# Shaping a nanobody interface against an FHA domain

The target is an FHA domain-containing protein from Chloroflexota.

Target sequence: MKSKGKLAIHINNFGGATFVVTAPDVEGRIIGRSGNQDGFMPDIDLNDYGAREAGVSRRHAVLVNYGGDVHIIDLDSVNGTFINGERLMPNQPYRFDQGDQISIGNLVLQIEPLAEK

Starting nanobody, numbered sequentially along its chain: DVQLVESGGGLVNPGGSLRLSCAASGRTSDILTMGWFRQAPGKEREFVVAINLANMTLDAVSLEGRFTISRDNAKNTVYLQINSLRPEDTAVYYCASSTRFYALGVDFRRLYDYWGQGTLVTVSS

Computed backbone of the complex, before any changes:
């Protein structure tokens, strides 16, 4: 999936919600949950979707532009990041495409390019 | 609300090596990228090398791989290993940090939020 324009993030486990973020370029897009104590705010904040109970780390994963394509990197999360059920090694970029199921702990996401306009 | 303190600068002979340290304190959980910059007398501050939370490293191509960044396991301290020192490496070396995750490397000066006071490296000529 090309890393350009905007991405839509859908949460499948809890009736679905949509985030829209700019596709990563020089800057990655952090996936995680906010905590009240340190003020950290991920770009894709799963806090309102039961992220704590689902085992989502505050800095769980990051979407990056790697070679022009969107990749995901697990940031050594407690409960792991998965593509289609397969656990990722920490700190390594993995390519994925729309239709792939991305698990952040027990929350399942799908990520796709947002159409122009 | 992040403080960065560099150390390890000093006078060295050409061809020598030096290891600089940057200790971070304060809201260190906000740090997603750290880097090293340098400023020689009469020149603009220039990018040297950076590391992000995933331990991806980015370096300035013009420095020919002589500069290596690393992080300790606590992720609050970064190091700059400088090898094969040359007189043109004489500069004040600055540590910098950002609350953003940067994966691609170009001039990152504008993208860093917090800066240390610098440590002087002098290479005799």
């Amino acid at each position: 999936m090309k890393s350009k324009g905007k991405l839509a993030i859908h949460i499948n486990n809890f009736g679905g919600a949509t985030f829209v973020v700019t596709a990563p370029d020089v800057e990655g897009r952090i996936i995680g949950r906010s905590g009240n104590q340190d003020g950290f705010m991920p770009d894709i904040d799963l806090n309102d979707y039961g992220a704590r109970e689902a085992g989502v780390s505050r800095r769980h994963a990051v979407l990056v532009n790697y070679g022009g394509d969107v990749h995901i990197i697990d940031l050594d999360s407690v409960n792991g990041t998965f593509i289609n059920g397969e656990r990722l090694m920490p700190n390594q970029p993995y390519r994925f495409d729309q239709g792939d199921q991305i698990s952040i702990g027990n929350l399942v996401l799908q990520i796709e390019p947002l159409a122009e306009k | 609300d992040v403080q960065l303190v560099e150390s390890g600068g000093g006078l060295v002979n050409p061809g020598g090596s030096l290891r600089l340290s940057c200790a971070a304190s304060g809201r260190t959980s906000d740090i997603l990228t750290m880097g090293w910059f340098r400023q020689a007398p009469g020149k603009e501050r220039e990018f040297v090398v950076a590391i992000n939370l995933a331990n991806m490293t980015l370096d300035a191509v013009s420095l020919e791989g002589r500069f290596t960044i690393s992080r300790d396991n606590a992720k609050n301290t970064v190091y700059l290993q400088i090898n094969s020192l040359r007189p043109e490496d004489t500069a004040v070396y600055y540590c910098a940090s950002s609350t953003r995750f940067y994966a691609l490397g170009v001039d990152f000066r504008r993208l860093y939020d917090y800066w240390g006071q610098g440590t002087l490296v002098t290479v005799s000529s």

Every structure and binding outcome here is a computed prediction, and none has been measured.

## CDR1, CDR2 and the surface around target R59

The first mutant carries L53I in the binder's CDR2. Once this edit is in place, the binder is predicted to hold the target about as before. L53 lies against target R59, whereas I53 leans on target L75. The two side chains are equally large but branch differently, so the edit seems to trade one contact for another of similar worth. The starting design remains the reference, the best design so far and the one on which each new mutant is built.

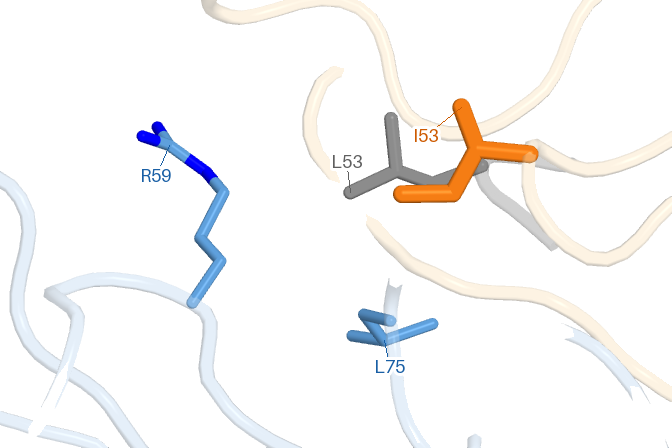
L53I is shown with target R59 and L75, with the old side chain in gray, the new one in orange and target residues in blue. In every panel, a dashed line is a polar contact in that particular model; the description keeps to bonds found in a majority of the models.

For L32I, L53S and L111V together, the predicted binding outlook is strongly negative. In the reference, binder L32 rests on target I30, L53 meets target R59, and L111 grazes target V26. The mutant cannot be placed reliably on the target. Lost nonpolar packing is a plausible cause, but no single edit can be blamed, and none is kept.

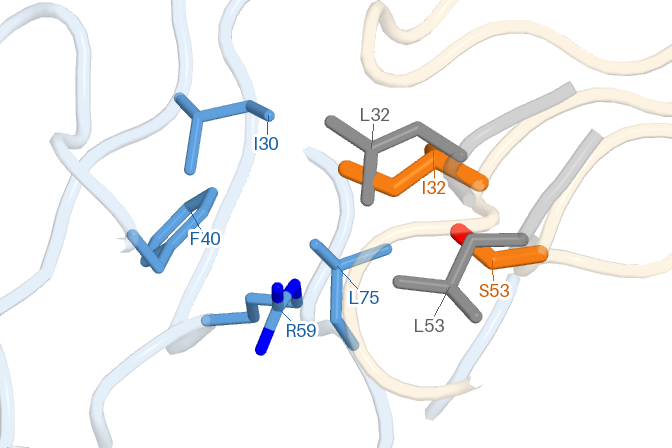
L32I and L53S are shown with target I30, F40, R59 and L75.

S29D, compared with the reference, is predicted to roughly preserve affinity. This CDR1 residue hydrogen-bonds to target R59 through its backbone, which serine and aspartate can do equally well. The added negative charge makes no salt bridge to the arginine, so S29 stays.

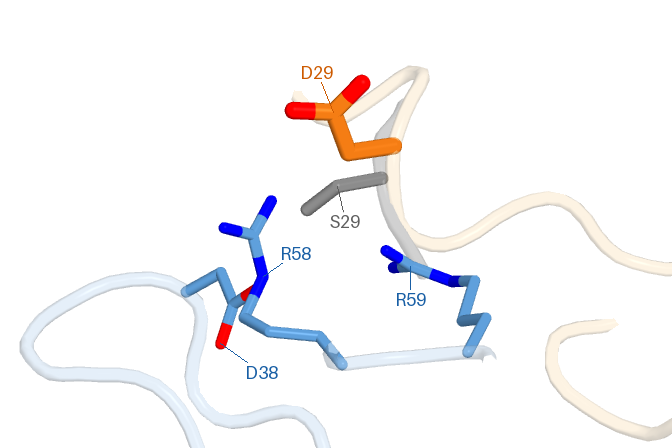
S29D is shown with target D38, R58 and R59.

If A54L, A103G and L111Y are applied, binding is expected to fall sharply. Binder A54 originally brushes target I73, L75 and N91. In CDR3, A103 sits against target V64 and shares a backbone hydrogen bond with target V26, which binder L111 just reaches. No dependable complex emerges for the mutant. Leucine might crowd position 54 and glycine might loosen CDR3, but their effects cannot be separated from that of the tyrosine. The reference is unchanged.

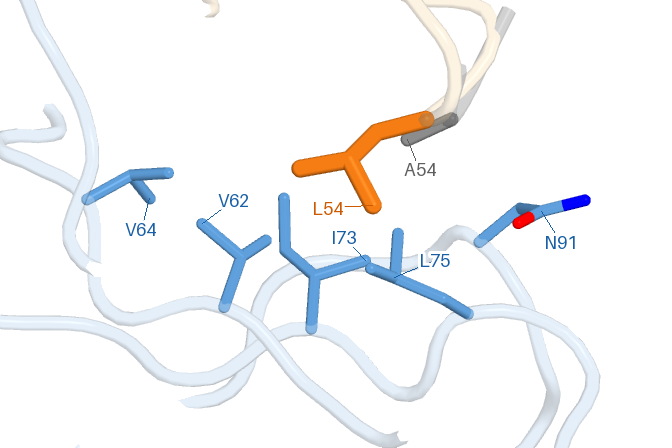
A54L is overlaid on the earlier design's pose, with target V62, V64, I73, L75 and N91.

Once L32I, L53N and L104F are introduced, the binder is predicted to hold the target far more loosely. The three leucines contact target I30, R59 and N65, respectively, and with them replaced the binding mode becomes uncertain. L32I has now appeared in two unfavorable combinations, although always beside a polar replacement at position 53, so its own role is unresolved. These edits are dropped.

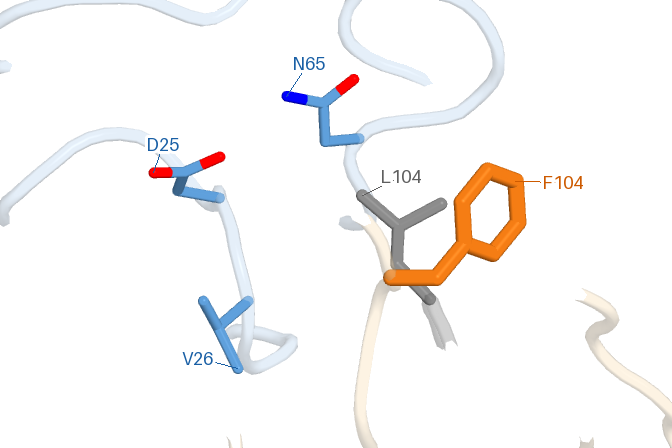
L104F is shown with target D25, V26 and N65.

For L32W alone, the computed binding outlook is strongly negative. Leucine makes a simple aliphatic contact with target I30, while the tryptophan mutant finds no convincing placement. Here the loss belongs to one edit. The likely lesson is that hydrophobicity is not enough, since a broad, rigid indole may not fit where leucine does. L32 is retained.

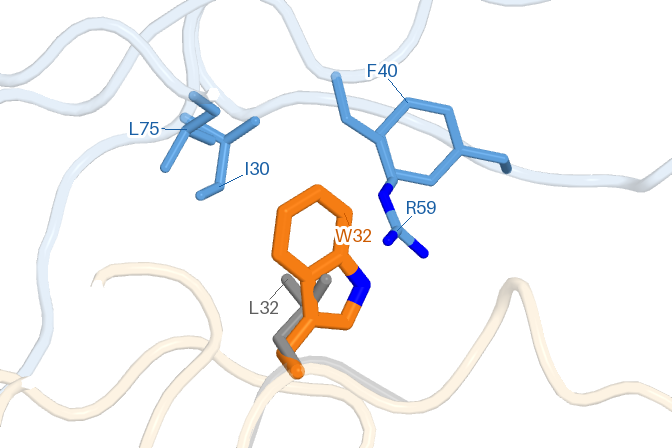
L32W is shown with target I30, F40, R59 and L75.

S29F, compared with the reference, is predicted to enhance affinity. F29 keeps the backbone hydrogen bond to target R59 and adds packing against target F40, R58 and R59. Elsewhere, binder A54 settles against target N91, while L104 eases away from target N65.

Arginine offers more than charge: its aliphatic stem and flat guanidinium group are good surfaces for an aromatic ring. Together with the nearby target F40, this may explain why phenylalanine helps where aspartate makes little difference. The S29F mutant becomes the reference.

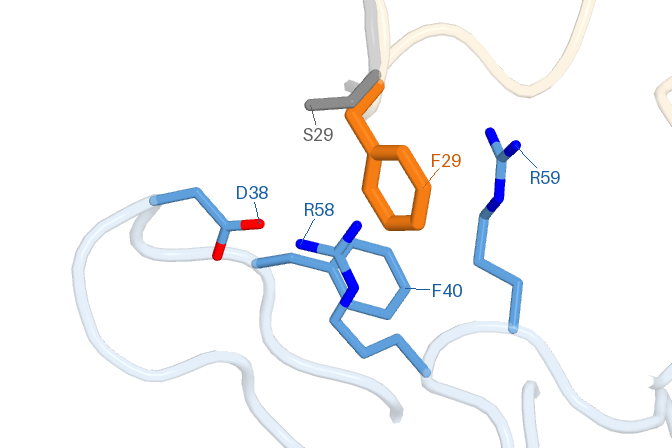
S29F is shown with target D38, F40, R58 and R59.

If D30Y, L53Q and A103V are added, binding is expected to go down. Binder D30 only skims target F40, whereas Y30 lies against target D38, F40 and R58 and hydrogen-bonds to D38 and R58. Q53 replaces leucine's packing with hydrogen bonds to target R59, N91 and the backbone of L75. V103 keeps alanine's contacts. Binder L32 also gains target R59 and L75, and M56 gains target I73.

Against these gains, binder F29 loses target F40 and binder F101 loses target I30. Those aromatic contacts may be worth more than the new hydrogen bonds, whose polar groups must first give up water. A busier interface need not be a better one, and the edits are set aside.

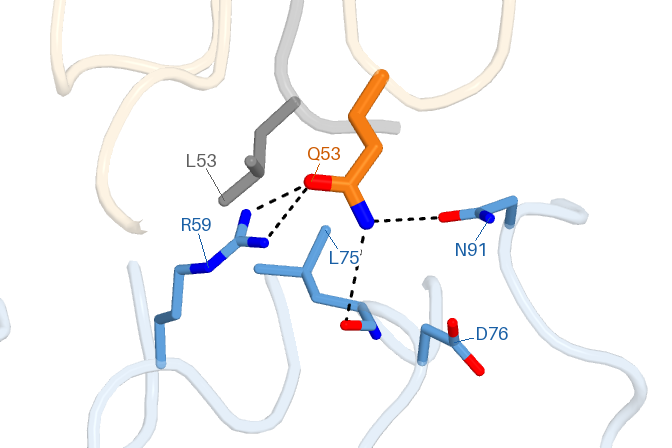
L53Q is shown with target R59, L75, D76 and N91.

## CDR3 and the patch at target V62 and V64

Once R100Y, F101V and L104I are made, the binder is predicted to grip the target much more weakly. In the reference, R100 forms a salt bridge with target E27. F101 pairs its backbone with that of target G28 and covers target I30, V62 and V64, while L104 lightly touches target V26 and N65. The mutant has no trustworthy bound arrangement. Removing a charge pair and a large ring together could account for this, and the reference stands.

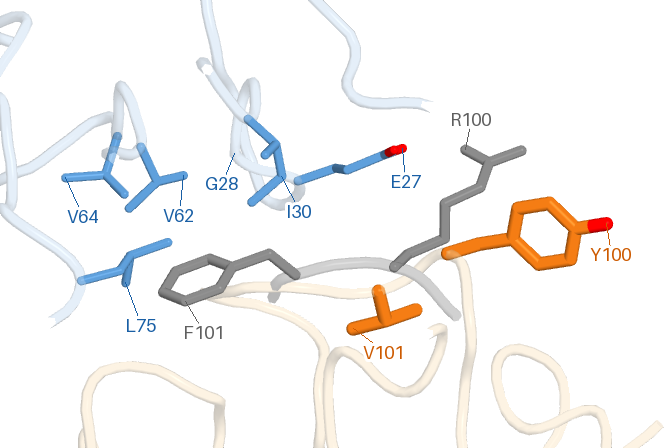
F101V and R100Y are overlaid on the earlier design's pose, with target E27, G28, I30, V62, V64 and L75.

For F101Q by itself, the predicted outlook is strongly negative. The well-defined seating of the ring on target I30, V62 and V64 gives way to an uncertain complex. Glutamine could in principle make the same backbone hydrogen bond, so the loss points to the side chain: a flexible polar amide is probably poor cover for this nonpolar patch. F101 stays.

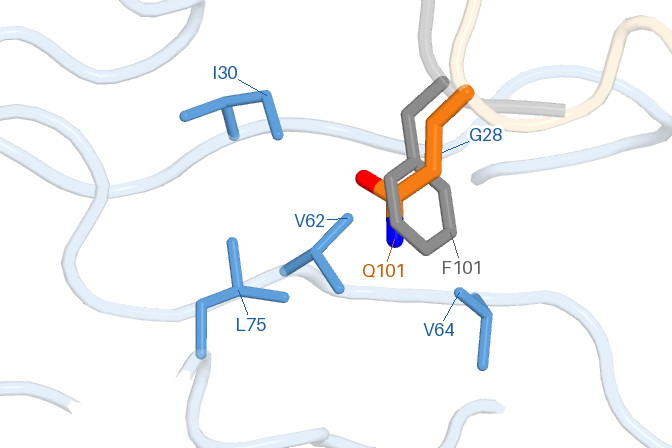
F101Q is overlaid on the earlier design's pose, with target G28, I30, V62, V64 and L75.

## CDR1 at the target's D38 loop

R27K, compared with the reference, is predicted to leave affinity about the same. Binder R27 donates a hydrogen bond to the backbone of target D38, while the shorter lysine keeps the charge but makes no lasting contact. That bond appears to contribute little. With nothing gained, R27 remains.

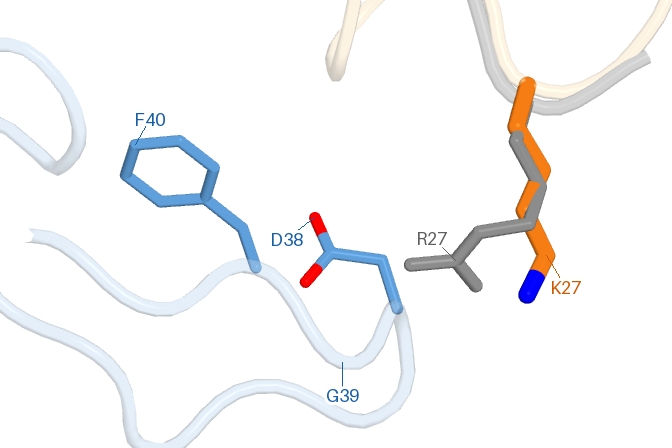
R27K is shown with target D38, G39 and F40.

## Around target Y66 and I73, and behind the contact surface

If L53I, L58N and A103L are applied, binding is expected to go up. I53 keeps the contact with target R59 and adds target L75, while binder position 58 has no consistent partner before or after. L103 gives up alanine's backbone hydrogen bond to target V26, but stays on target V64 and extends to Y66. Binder M56 also comes to rest on target I73.

Broader nonpolar coverage is a reasonable explanation. Since L53I alone is neutral in the starting design, it is tempting to credit A103L, but no mutant isolates it. All three edits enter the new reference.

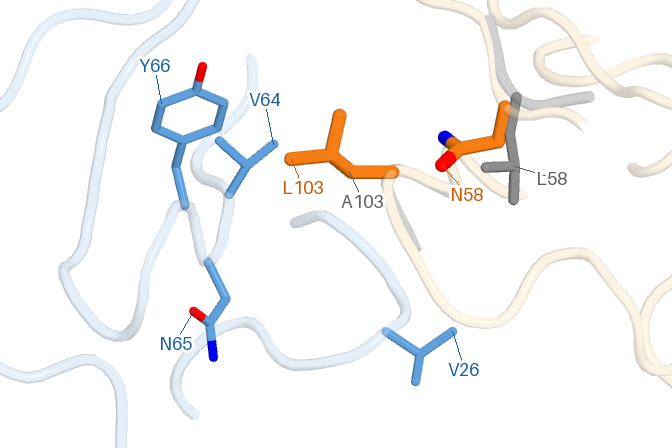
A103L and L58N are shown with target V26, V64, N65 and Y66.

Once R109P is made in CDR3, the binder is predicted to hold the target much as before. Neither residue engages the target persistently. The loop apparently tolerates both the lost charge and proline's restricted backbone, but the edit brings no advantage and is not carried forward.

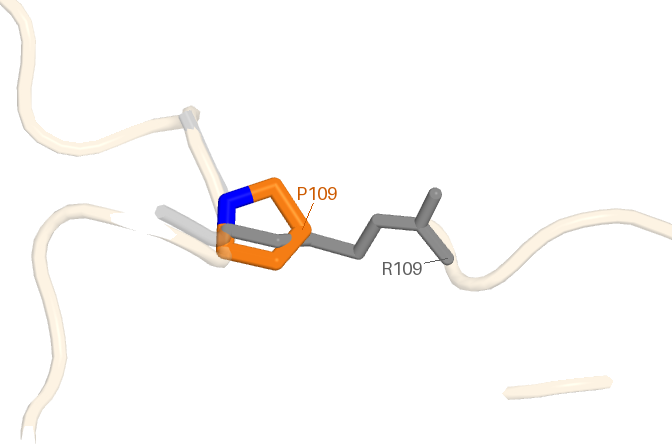
R109P is shown with no target residue near enough to draw.

For M56V in CDR2, the computed binding outlook is negative. Methionine reaches target I73, whereas valine has no stable contact. Both are nonpolar, so the difference is probably reach: a long, flexible side chain spans a gap that a short, branched one cannot. M56 is kept.

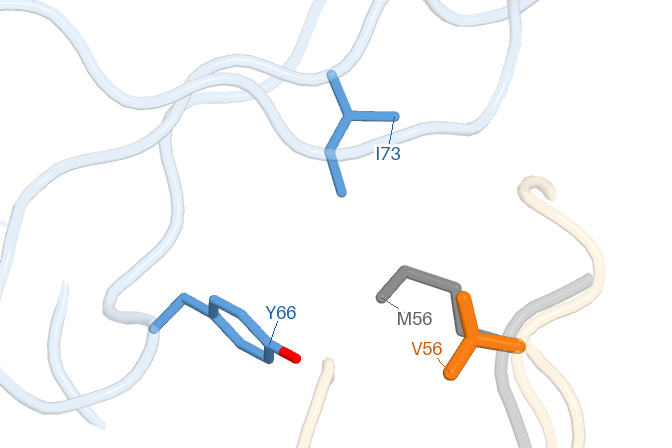
M56V is shown with target Y66 and I73.

M34S, compared with the reference, is predicted to enhance affinity. Neither residue at this CDR1 position maintains contact with the target, so the contacts do not explain the gain. An indirect effect on how the loops sit is possible. This mutant becomes the reference.

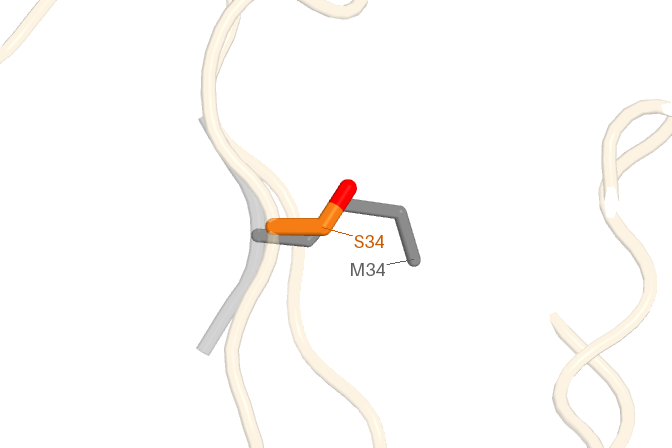
M34S is shown with no target residue within drawing distance.

## CDR3 beside target G28

If F101Y is applied, binding is expected to drop steeply. Y101 retains the backbone hydrogen bond to target G28 and the packing against target V62 and V64, but contacts target I30 in place of I73. That exchange hardly accounts for so large a loss. One inference, consistent with F101Q, is that this nonpolar site tolerates polar groups poorly, even a lone hydroxyl. The edit is not kept.

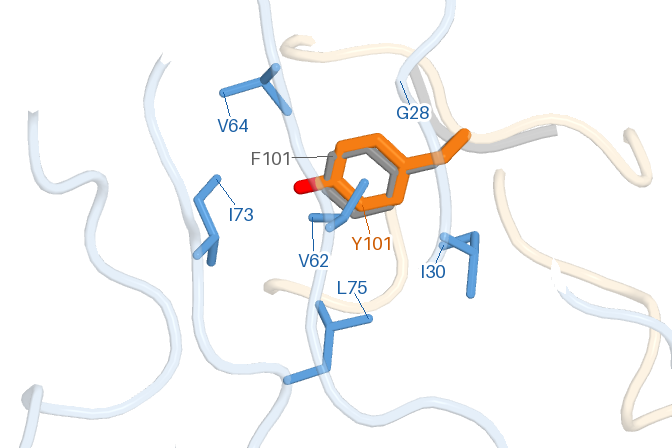
F101Y is shown with target G28, I30, V62, V64, I73 and L75.

## The interface as a whole

The best design carries S29F, M34S, L53I, L58N and A103L. It is predicted to bind far better than the starting nanobody, and its interface is modelled with confidence.

Final sequence: DVQLVESGGGLVNPGGSLRLSCAASGRTFDILTSGWFRQAPGKEREFVVAINIANMTNDAVSLEGRFTISRDNAKNTVYLQINSLRPEDTAVYYCASSTRFYLLGVDFRRLYDYWGQGTLVTVSS

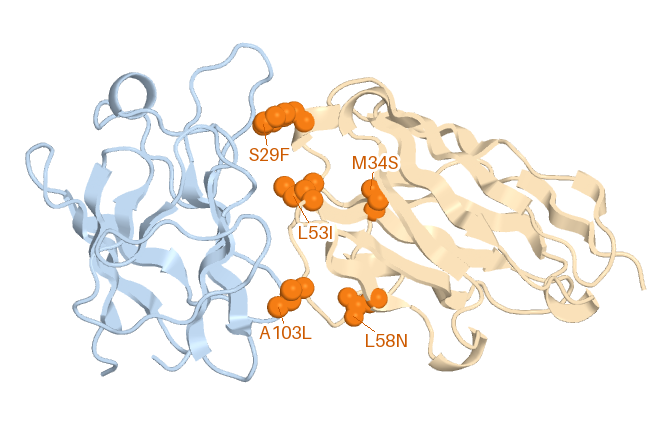
The final complex is shown with the target in pale blue, the binder in pale orange and the side chains that differ from the start as orange spheres.

The predictions favor a binder that covers this target's nonpolar surfaces with well-fitted side chains. In CDR3, that means phenylalanine at 101, against target V62, V64 and I73, with its backbone bonded to target G28. Beside it, the best design has R100 forming salt bridges with target E27 and D43 despite the like charge of target R29 nearby, Y102 on target V26 and E27, and L103 on target V64 and Y66. None of these neighbors is tested alone.

In CDR1, the predictions favor an aromatic ring at 29 against target F40, R58 and R59, leucine at 32 against target I30 and, for unclear reasons, serine at 34. In CDR2, leucine or isoleucine suits position 53. Methionine is preferred to valine at 56, although its contact with target I73 is not evident in the final model.

The predictions argue against polar groups at 101, tryptophan's bulk at 32 and a shortened side chain at 56. More tentatively, because the evidence comes from combined edits, they also discourage trading established nonpolar packing for extra hydrogen bonds.